# Designing an antibody Fv against toxin RelG

The target was toxin RelG from an unclassified Bacteroidales bacterium, possibly just one domain of it. The site spanned a helix, an adjacent loop and nearby strands.

Target sequence: MYNVIFSKKAEKMLNKLPNDYYRLIKRHISSLEQNPRPFGYCKLVGSDDKYRIRTGDYRVVYSIKDDVLTVKVIKIDHRSEVYRV

Starting Fv: VH: EVQLQESGPSLVKPSQTLSLTCSVTGDSITSGTWSWIRKFPGNKLEYMGYIDHEGGAYYHPSLKSRISITRDTSKNQHYLQLSSVTTEDTATYYCANANFDYWGEGTLVTVSA VL: DIVLTQSPATLSVTPGDSVSLSCRASQSVKFWLHWYQQKSHESPRLLIKYIEVRDSGIPSRFSGSGSGTDFTLSINSVETEDFGMYFCQQLYKLPFTFGGGTKLEIK

Modelled complex:
Amino acid sequence: MYNVIFSKKAEKMLNKLPNDYYRLIKRHISSLEQNPRPFGYCKLVGSDDKYRIRTGDYRVVYSIKDDVLTVKVIKIDHRSEVYRV
Amino acid sequence: EVQLQESGPSLVKPSQTLSLTCSVTGDSITSGTWSWIRKFPGNKLEYMGYIDHEGGAYYHPSLKSRISITRDTSKNQHYLQLSSVTTEDTATYYCANANFDYWGEGTLVTVSA
Amino acid sequence: DIVLTQSPATLSVTPGDSVSLSCRASQSVKFWLHWYQQKSHESPRLLIKYIEVRDSGIPSRFSGSGSGTDFTLSINSVETEDFGMYFCQQLYKLPFTFGGGTKLEIK
Repeated sequence: MYNVIFSKKAEKMLNKLPNDYYRLIKRHISSLEQNPRPFGYCKLVGSDDKYRIRTGDYRVVYSIKDDVLTVKVIKIDHRSEVYRV
Repeated sequence: EVQLQESGPSLVKPSQTLSLTCSVTGDSITSGTWSWIRKFPGNKLEYMGYIDHEGGAYYHPSLKSRISITRDTSKNQHYLQLSSVTTEDTATYYCANANFDYWGEGTLVTVSA
Repeated sequence: DIVLTQSPATLSVTPGDSVSLSCRASQSVKFWLHWYQQKSHESPRLLIKYIEVRDSGIPSRFSGSGSGTDFTLSINSVETEDFGMYFCQQLYKLPFTFGGGTKLEIK
């Protein structure tokens, strides 16, 4: 079981989400406690310890520290609006 | 916009290898995970396996002895090979992205003598 | 493997009716459940992801509910374009599995 902690930036974004996406993203982030490398995860290019998952129209960027069983959620971005510009 | 398109022969003889290509546009295949799914006559869907962002593959246990999923990153394509086919492998074959919100059009493969 | 059982196999309705389609899992899939629509000669179309979240562009008459092992797709006031096959899919454990489908047809 991994301990999941949040950056201030990620907490701020969580508080902005519509209710259905807030619940969904919280569920996905909580699932990282059992598996920090779930189906669809991707290692970020140029990083040793940063990963992302897609949750609906959002990306969750996080780091994994296996030696202390810790996942840090770094940021949460809305994907679809960026790609439409 | 992500788009996927399956291609390959529509008729394969028993005991041969079925070979299909999924061509991806609008995203790099190295930035995600890509799945193969097939639909049998009678509306039964089977998840076949995936290839991940690093080229690692997962295969459905029932297919593991006969299936291969590979990629060519320079062509932005991933490939399905299914060896030793029988008429029970007749199906429509789809590729899809990790979120299953984008699917190819599908390609019907008939296995017949 | 996790078995998904969809019921009914066929549901005959008149446009304007409201309907519920059932998907039951042989073990908990937590929130890892999607719903798809598939019309003849088309690819599956993602409708509802993660039990209750509509995919982009899906009309509000579609909604999902449930938890754990028992899931429902609801269509409020069926329209003529809604007739076709509906499938559930679990993404909790590999191999991912699909239900056997429900055919929604005009009465």

Structures and binding outcomes here were all predicted from modeled interfaces, and none was measured. Each step mutated the reference, meaning the best design so far, and was compared with it. Numbering is sequential along each chain. Antibody residues are marked VH or VL, and unmarked residues belong to the target.

## 1. CDR-H1 and CDR-L1

The first step paired VH Thr30 to Tyr with VL Phe31 to Tyr. The threonine had grazed Cys42, and the phenylalanine had lain against helix residues Leu24, Arg27 and His28. Predicted affinity decreased sharply.

VL Tyr31 kept that packing and added hydrogen bonds to Arg27 and His28, while VH Tyr30 found no lasting contact. Elsewhere, hydrogen bonds from VH Ser31 to Arg52 and VH His53 to Lys43 disappeared, as did the salt bridge from VL Glu52 to Arg27. These losses probably outweighed the gains.

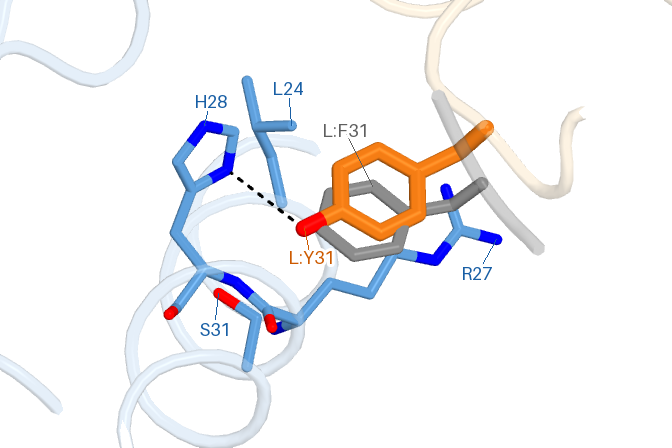
VL Phe31 to Tyr, with the old side chain gray, the new one orange, and target Leu24, Arg27, His28 and Ser31 blue. Each close-up shows one of several predicted models, with close polar atoms joined by dashes; a bond that most other predictions lack is treated as absent in the text.

## 2. CDR-L2 and CDR-L3

VL Val53 to Met came with VL Phe96 to Leu. The valine had touched Tyr21 and Leu24, and the phenylalanine loop residue Phe39. Predicted affinity decreased.

The methionine also reached Asp20, and the leucine still met Phe39. VL Trp32 gained Pro38 and VL Leu91 gained Phe39, but VH Thr33 and VH Ala98 lost Phe39, and VH His53 lost its bond to Tyr41. The loop seemed to sit less well against VH.

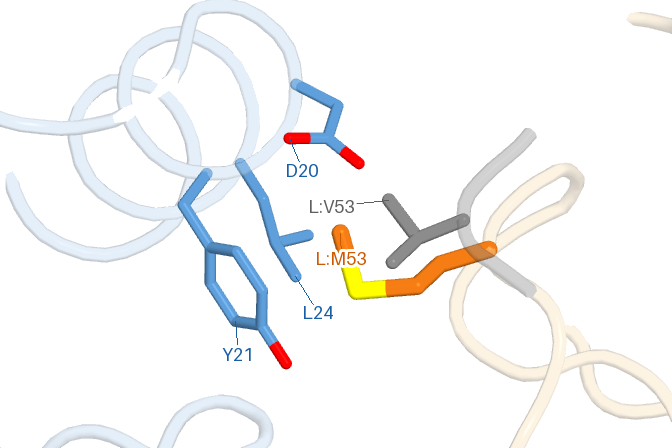
VL Val53 to Met beside Asp20, Tyr21 and Leu24.

## 3. CDR-H1 and CDR-L1

This step combined VH Ser31 to Ile, at a backbone hydrogen bond to Arg52, with VL Phe31 to Ser, against the helix. A large decrease in predicted affinity followed, with no reliable binding pose. Losing the ring on the helix was a plausible cause, though the isoleucine may have contributed.

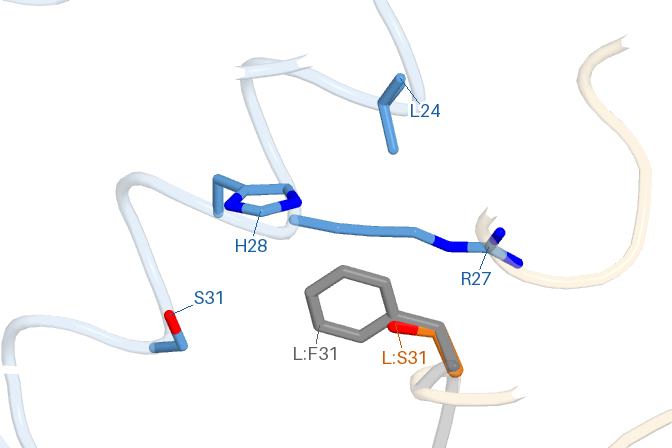
VL Phe31 to Ser, overlaid on the earlier pose, near Leu24, Arg27, His28 and Ser31.

## 4. CDR-H3 and CDR-L2

VH Asp101 to Ser changed a residue with no stable target contact, and VL Tyr50 to Trp changed one resting on Leu24 and His28. Predicted affinity decreased steeply, and the Fv could not be placed with confidence. Tryptophan may have been too bulky, or the lost acid may have mattered near this basic site.

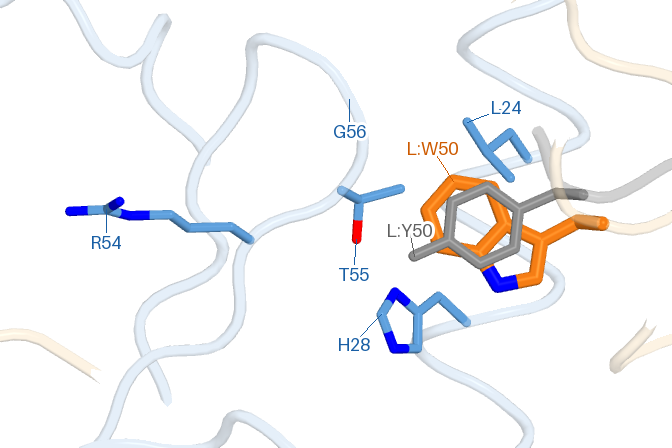
VL Tyr50 to Trp among Leu24, His28, Arg54, Thr55 and Gly56.

## 5. CDR-H1 and CDR-H3

The mutations VH Thr33 to Glu and VH Ala98 to Arg replaced small residues that both touched Phe39. The pair greatly decreased predicted affinity and left the pose uncertain. Burying charges around a hydrophobic ring was probably costly.

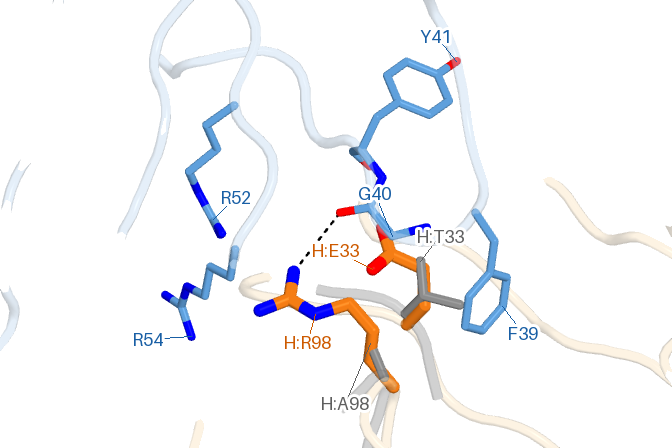
VH Ala98 to Arg and VH Thr33 to Glu near Phe39, Gly40, Tyr41, Arg52 and Arg54.

## 6. CDR-H1

VH Ser35 to Lys altered a residue that only brushed Phe39. Predicted affinity decreased substantially, and no convincing pose emerged. A long, charged side chain probably did not fit beside that ring.

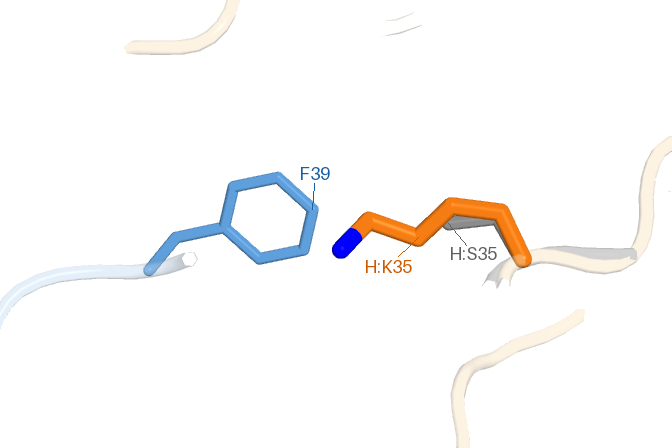
VH Ser35 to Lys, overlaid on the earlier pose, beside Phe39.

## 7. CDR-H1 and CDR-L3

VH Asp27 to Asn was joined by VL Phe96 to Val. The aspartate had no persistent target contact, whereas the phenylalanine lay against Phe39. The decrease in predicted affinity was large, and the pose was unresolved. Valine may have left a gap beside Phe39, although its effect was not isolated.

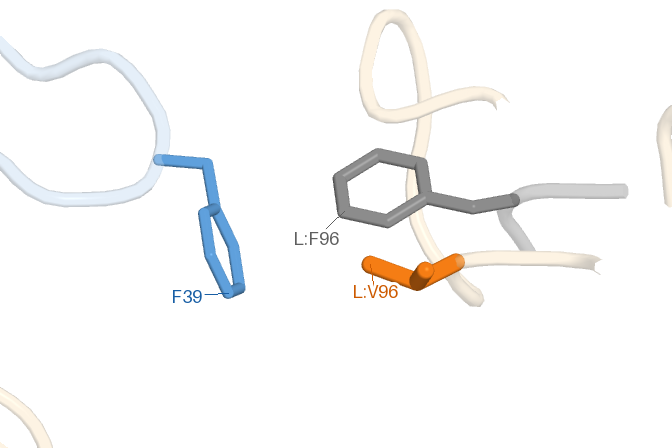
VL Phe96 to Val beside Phe39.

## 8. CDR-H1 and CDR-L1

VH Asp27 to Asn was next paired with VL Phe31 to Trp, at the contact with Leu24, Arg27 and His28. Predicted affinity decreased.

Tryptophan covered the same residues and the asparagine stayed unengaged, so the contacts did not explain the result. The surviving pose did suggest that valine had been the greater problem in step 7.

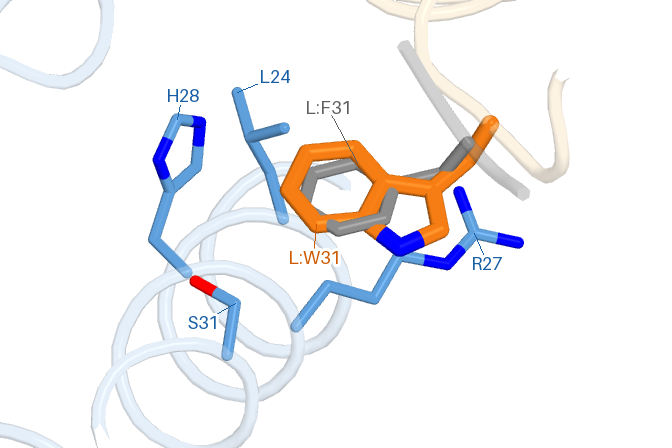
VL Phe31 to Trp near Leu24, Arg27, His28 and Ser31.

## 9. CDR-H1 and CDR-L1

VH Thr33 to Trp accompanied VL Trp32 to Arg. The old residues had touched Phe39 and His28, respectively. Predicted affinity increased, and both mutations entered the reference.

VH Trp33 spread across Phe39, Gly40 and Tyr41 and hydrogen-bonded to the Tyr41 backbone. VL Arg32 traded the His28 packing for a hydrogen bond to target Ser31. An indole, with its broad face and hydrogen-bond donor, appeared well suited to the loop, but either mutation could have helped.

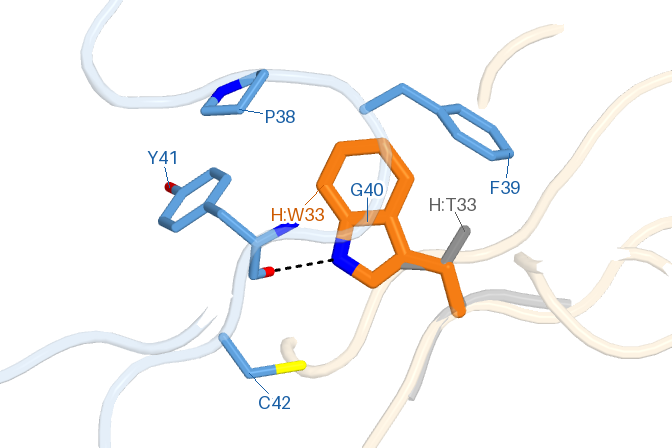
VH Thr33 to Trp against Pro38, Phe39, Gly40, Tyr41 and Cys42.

## 10. CDR-H1

VH Trp33 to Leu replaced the ring covering Phe39 through Tyr41. This sharply decreased predicted affinity.

Leucine reached only Phe39, the hydrogen bond vanished, the pose moved, and VH Ala98 came away from Phe39. Hydrophobicity alone apparently could not replace tryptophan's reach and hydrogen bonding.

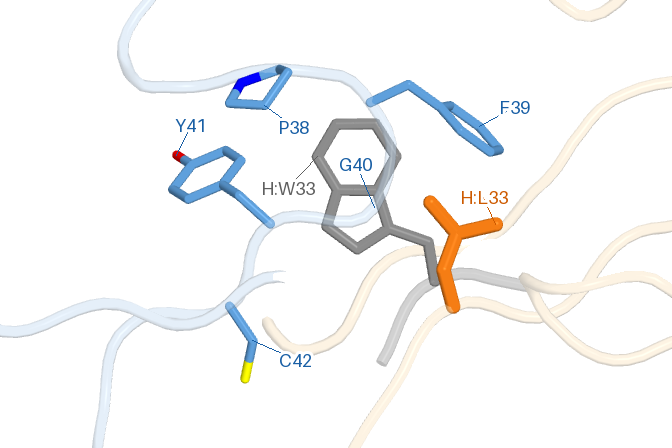
VH Trp33 to Leu beside the loop from Pro38 to Cys42.

## 11. CDR-H1 and CDR-L1

VH Trp33 to Leu was combined with VL Phe31 to Gln, changing rings that had rested on the loop and the helix, respectively. Predicted affinity decreased heavily, with no trustworthy pose. Leucine alone had already been costly, so glutamine's share was unclear.

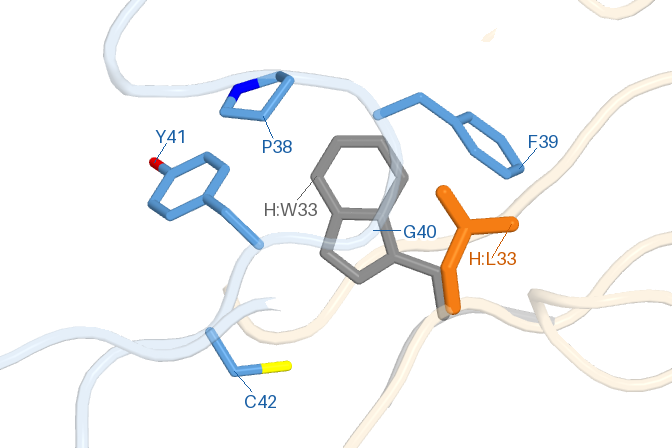
VH Trp33 to Leu, overlaid on the earlier pose, beside Pro38 through Cys42.

## 12. CDR-H3

VH Ala98 to Ser added a hydroxyl to a residue touching Phe39. Predicted affinity was essentially unchanged, and the reference kept alanine. Serine preserved the contact, probably because it was nearly as small.

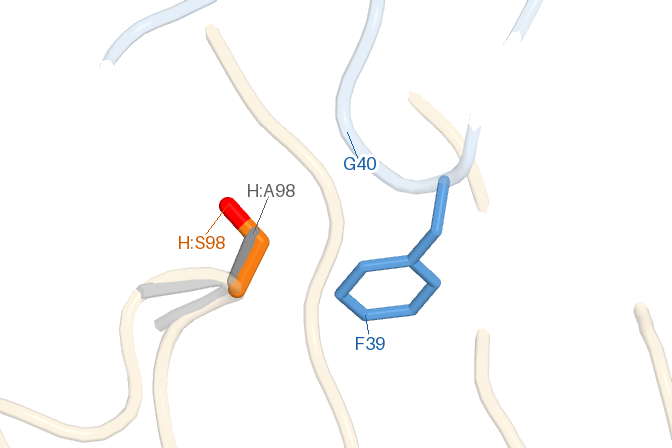
VH Ala98 to Ser near Phe39 and Gly40.

## 13. CDR-H2 and CDR-L1

VH His53 to Tyr was paired with VL Phe31 to Tyr. The histidine had touched Tyr41 and Cys42 and hydrogen-bonded to the Lys43 backbone, while the phenylalanine lay on the helix. An increase in predicted affinity made this the new reference.

VH Tyr53 kept those contacts and also packed against Lys43. VL Tyr31 retained the helix packing and hydrogen-bonded to His28. Either could have helped, and the result suggested that VH Tyr30, or the different background, accounted for step 1.

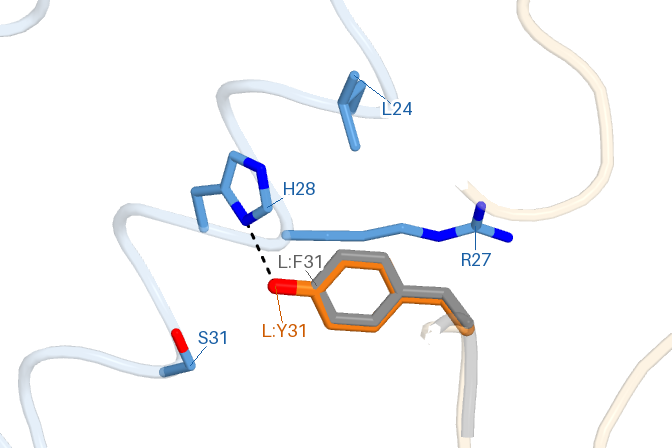
VL Phe31 to Tyr against Leu24, Arg27, His28 and Ser31.

## 14. CDR-H2

VH Tyr53 to Glu replaced the ring lying along Tyr41, Cys42 and Lys43. Predicted affinity decreased greatly.

Glutamate touched only Cys42, lost the backbone hydrogen bond and formed no salt bridge with Lys43. Ring packing seemed to matter more here than an opposite charge.

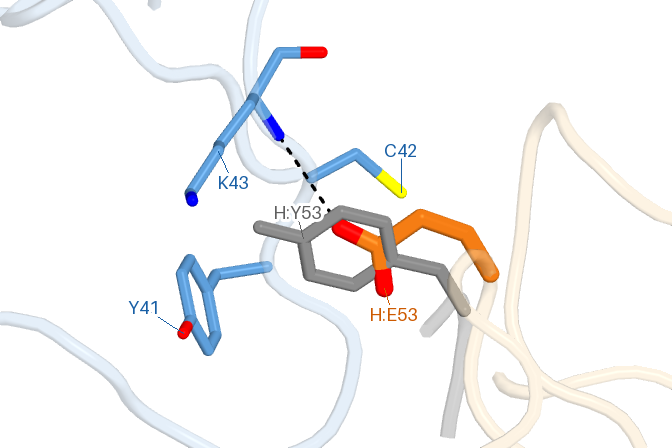
VH Tyr53 to Glu beside Tyr41, Cys42 and Lys43.

## 15. CDR-L1 and CDR-L2

VL Tyr31 to Leu came with VL Val53 to Arg. The tyrosine had covered Leu24, Arg27 and His28, and the valine Asp20, Tyr21 and Leu24. There was a steep decrease in predicted affinity and no dependable pose. Losing the ring and its hydrogen bond, or putting a charge beside Leu24, could have disrupted the helix contact.

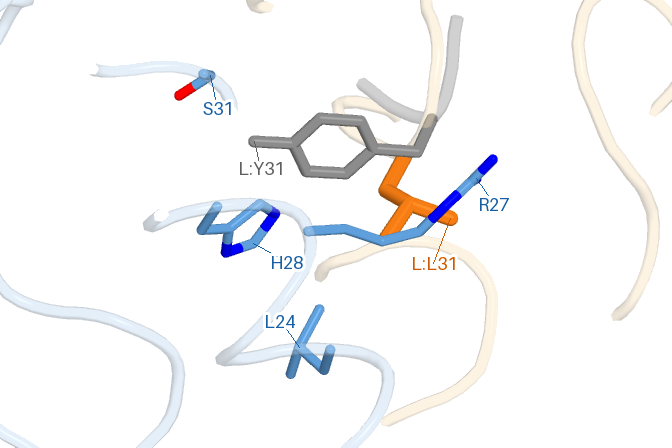
VL Tyr31 to Leu near Leu24, Arg27, His28 and Ser31.

## 16. VL framework

VL Lys49 to Leu changed a framework residue that had hydrogen-bonded to Tyr21. Predicted affinity increased, and the mutation was kept.

Leucine only skimmed Leu24, Thr55 and Gly56, so its contacts did not explain the gain. Removing a positive charge near an arginine-rich surface may have helped.

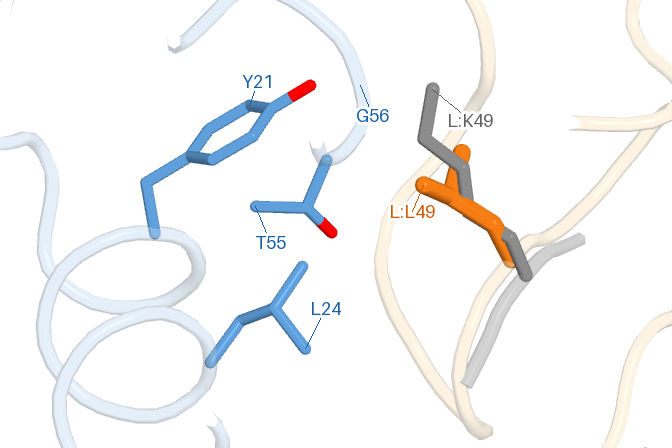
VL Lys49 to Leu near Tyr21, Leu24, Thr55 and Gly56.

## The best design

The design from step 16 was the best overall, with a confidently modeled interface and a large increase in predicted affinity over the start. It carried VH Thr33 to Trp, VH His53 to Tyr, VL Phe31 to Tyr, VL Trp32 to Arg and VL Lys49 to Leu.

Final Fv: VH: EVQLQESGPSLVKPSQTLSLTCSVTGDSITSGWWSWIRKFPGNKLEYMGYIDYEGGAYYHPSLKSRISITRDTSKNQHYLQLSSVTTEDTATYYCANANFDYWGEGTLVTVSA VL: DIVLTQSPATLSVTPGDSVSLSCRASQSVKYRLHWYQQKSHESPRLLILYIEVRDSGIPSRFSGSGSGTDFTLSINSVETEDFGMYFCQQLYKLPFTFGGGTKLEIK

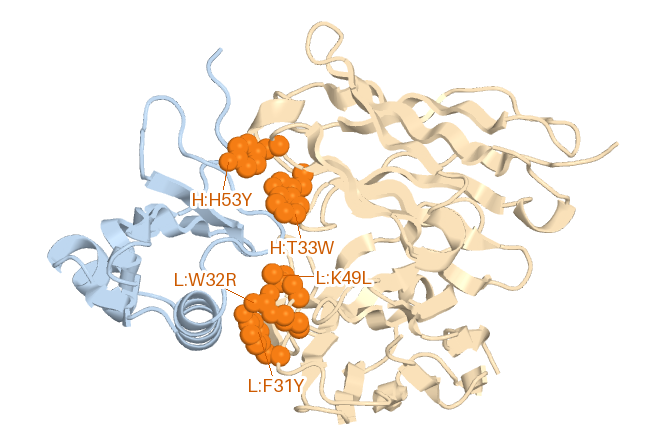
The final complex, with the target pale blue, the Fv pale orange and mutated side chains as orange spheres.

## What the predictions favored

On the loop from Phe39 to Lys43, the predictions favored aromatic side chains that also hydrogen-bonded to the backbone: VH Trp33 and VH Tyr53. Phe39 was further surrounded by the rings of VH Tyr50, VH Phe100 and VL Phe96, and by a small residue, alanine or serine, at VH 98.

On the helix, the favored arrangement put VL Tyr31 and VL Tyr50 over Leu24 and His28, with compact VL Val53 alongside and VL Arg32 bonding to target Ser31. Leucine was preferred to lysine at VL 49.

Polar contacts completed the final model. VL Glu52 paired with Arg23 and Arg27, VH Asp101 with Arg54 and Arg79, and hydrogen bonds linked VH Asn99 to Arg54 and VH Ser31 to Arg52. None of these was tested alone.

The predictions argued against charged side chains around Phe39, leucine at VH 33 and glutamate at VH 53. Designs that dropped the ring at VL 31 or VL 96 also fared worse, though each carried another mutation.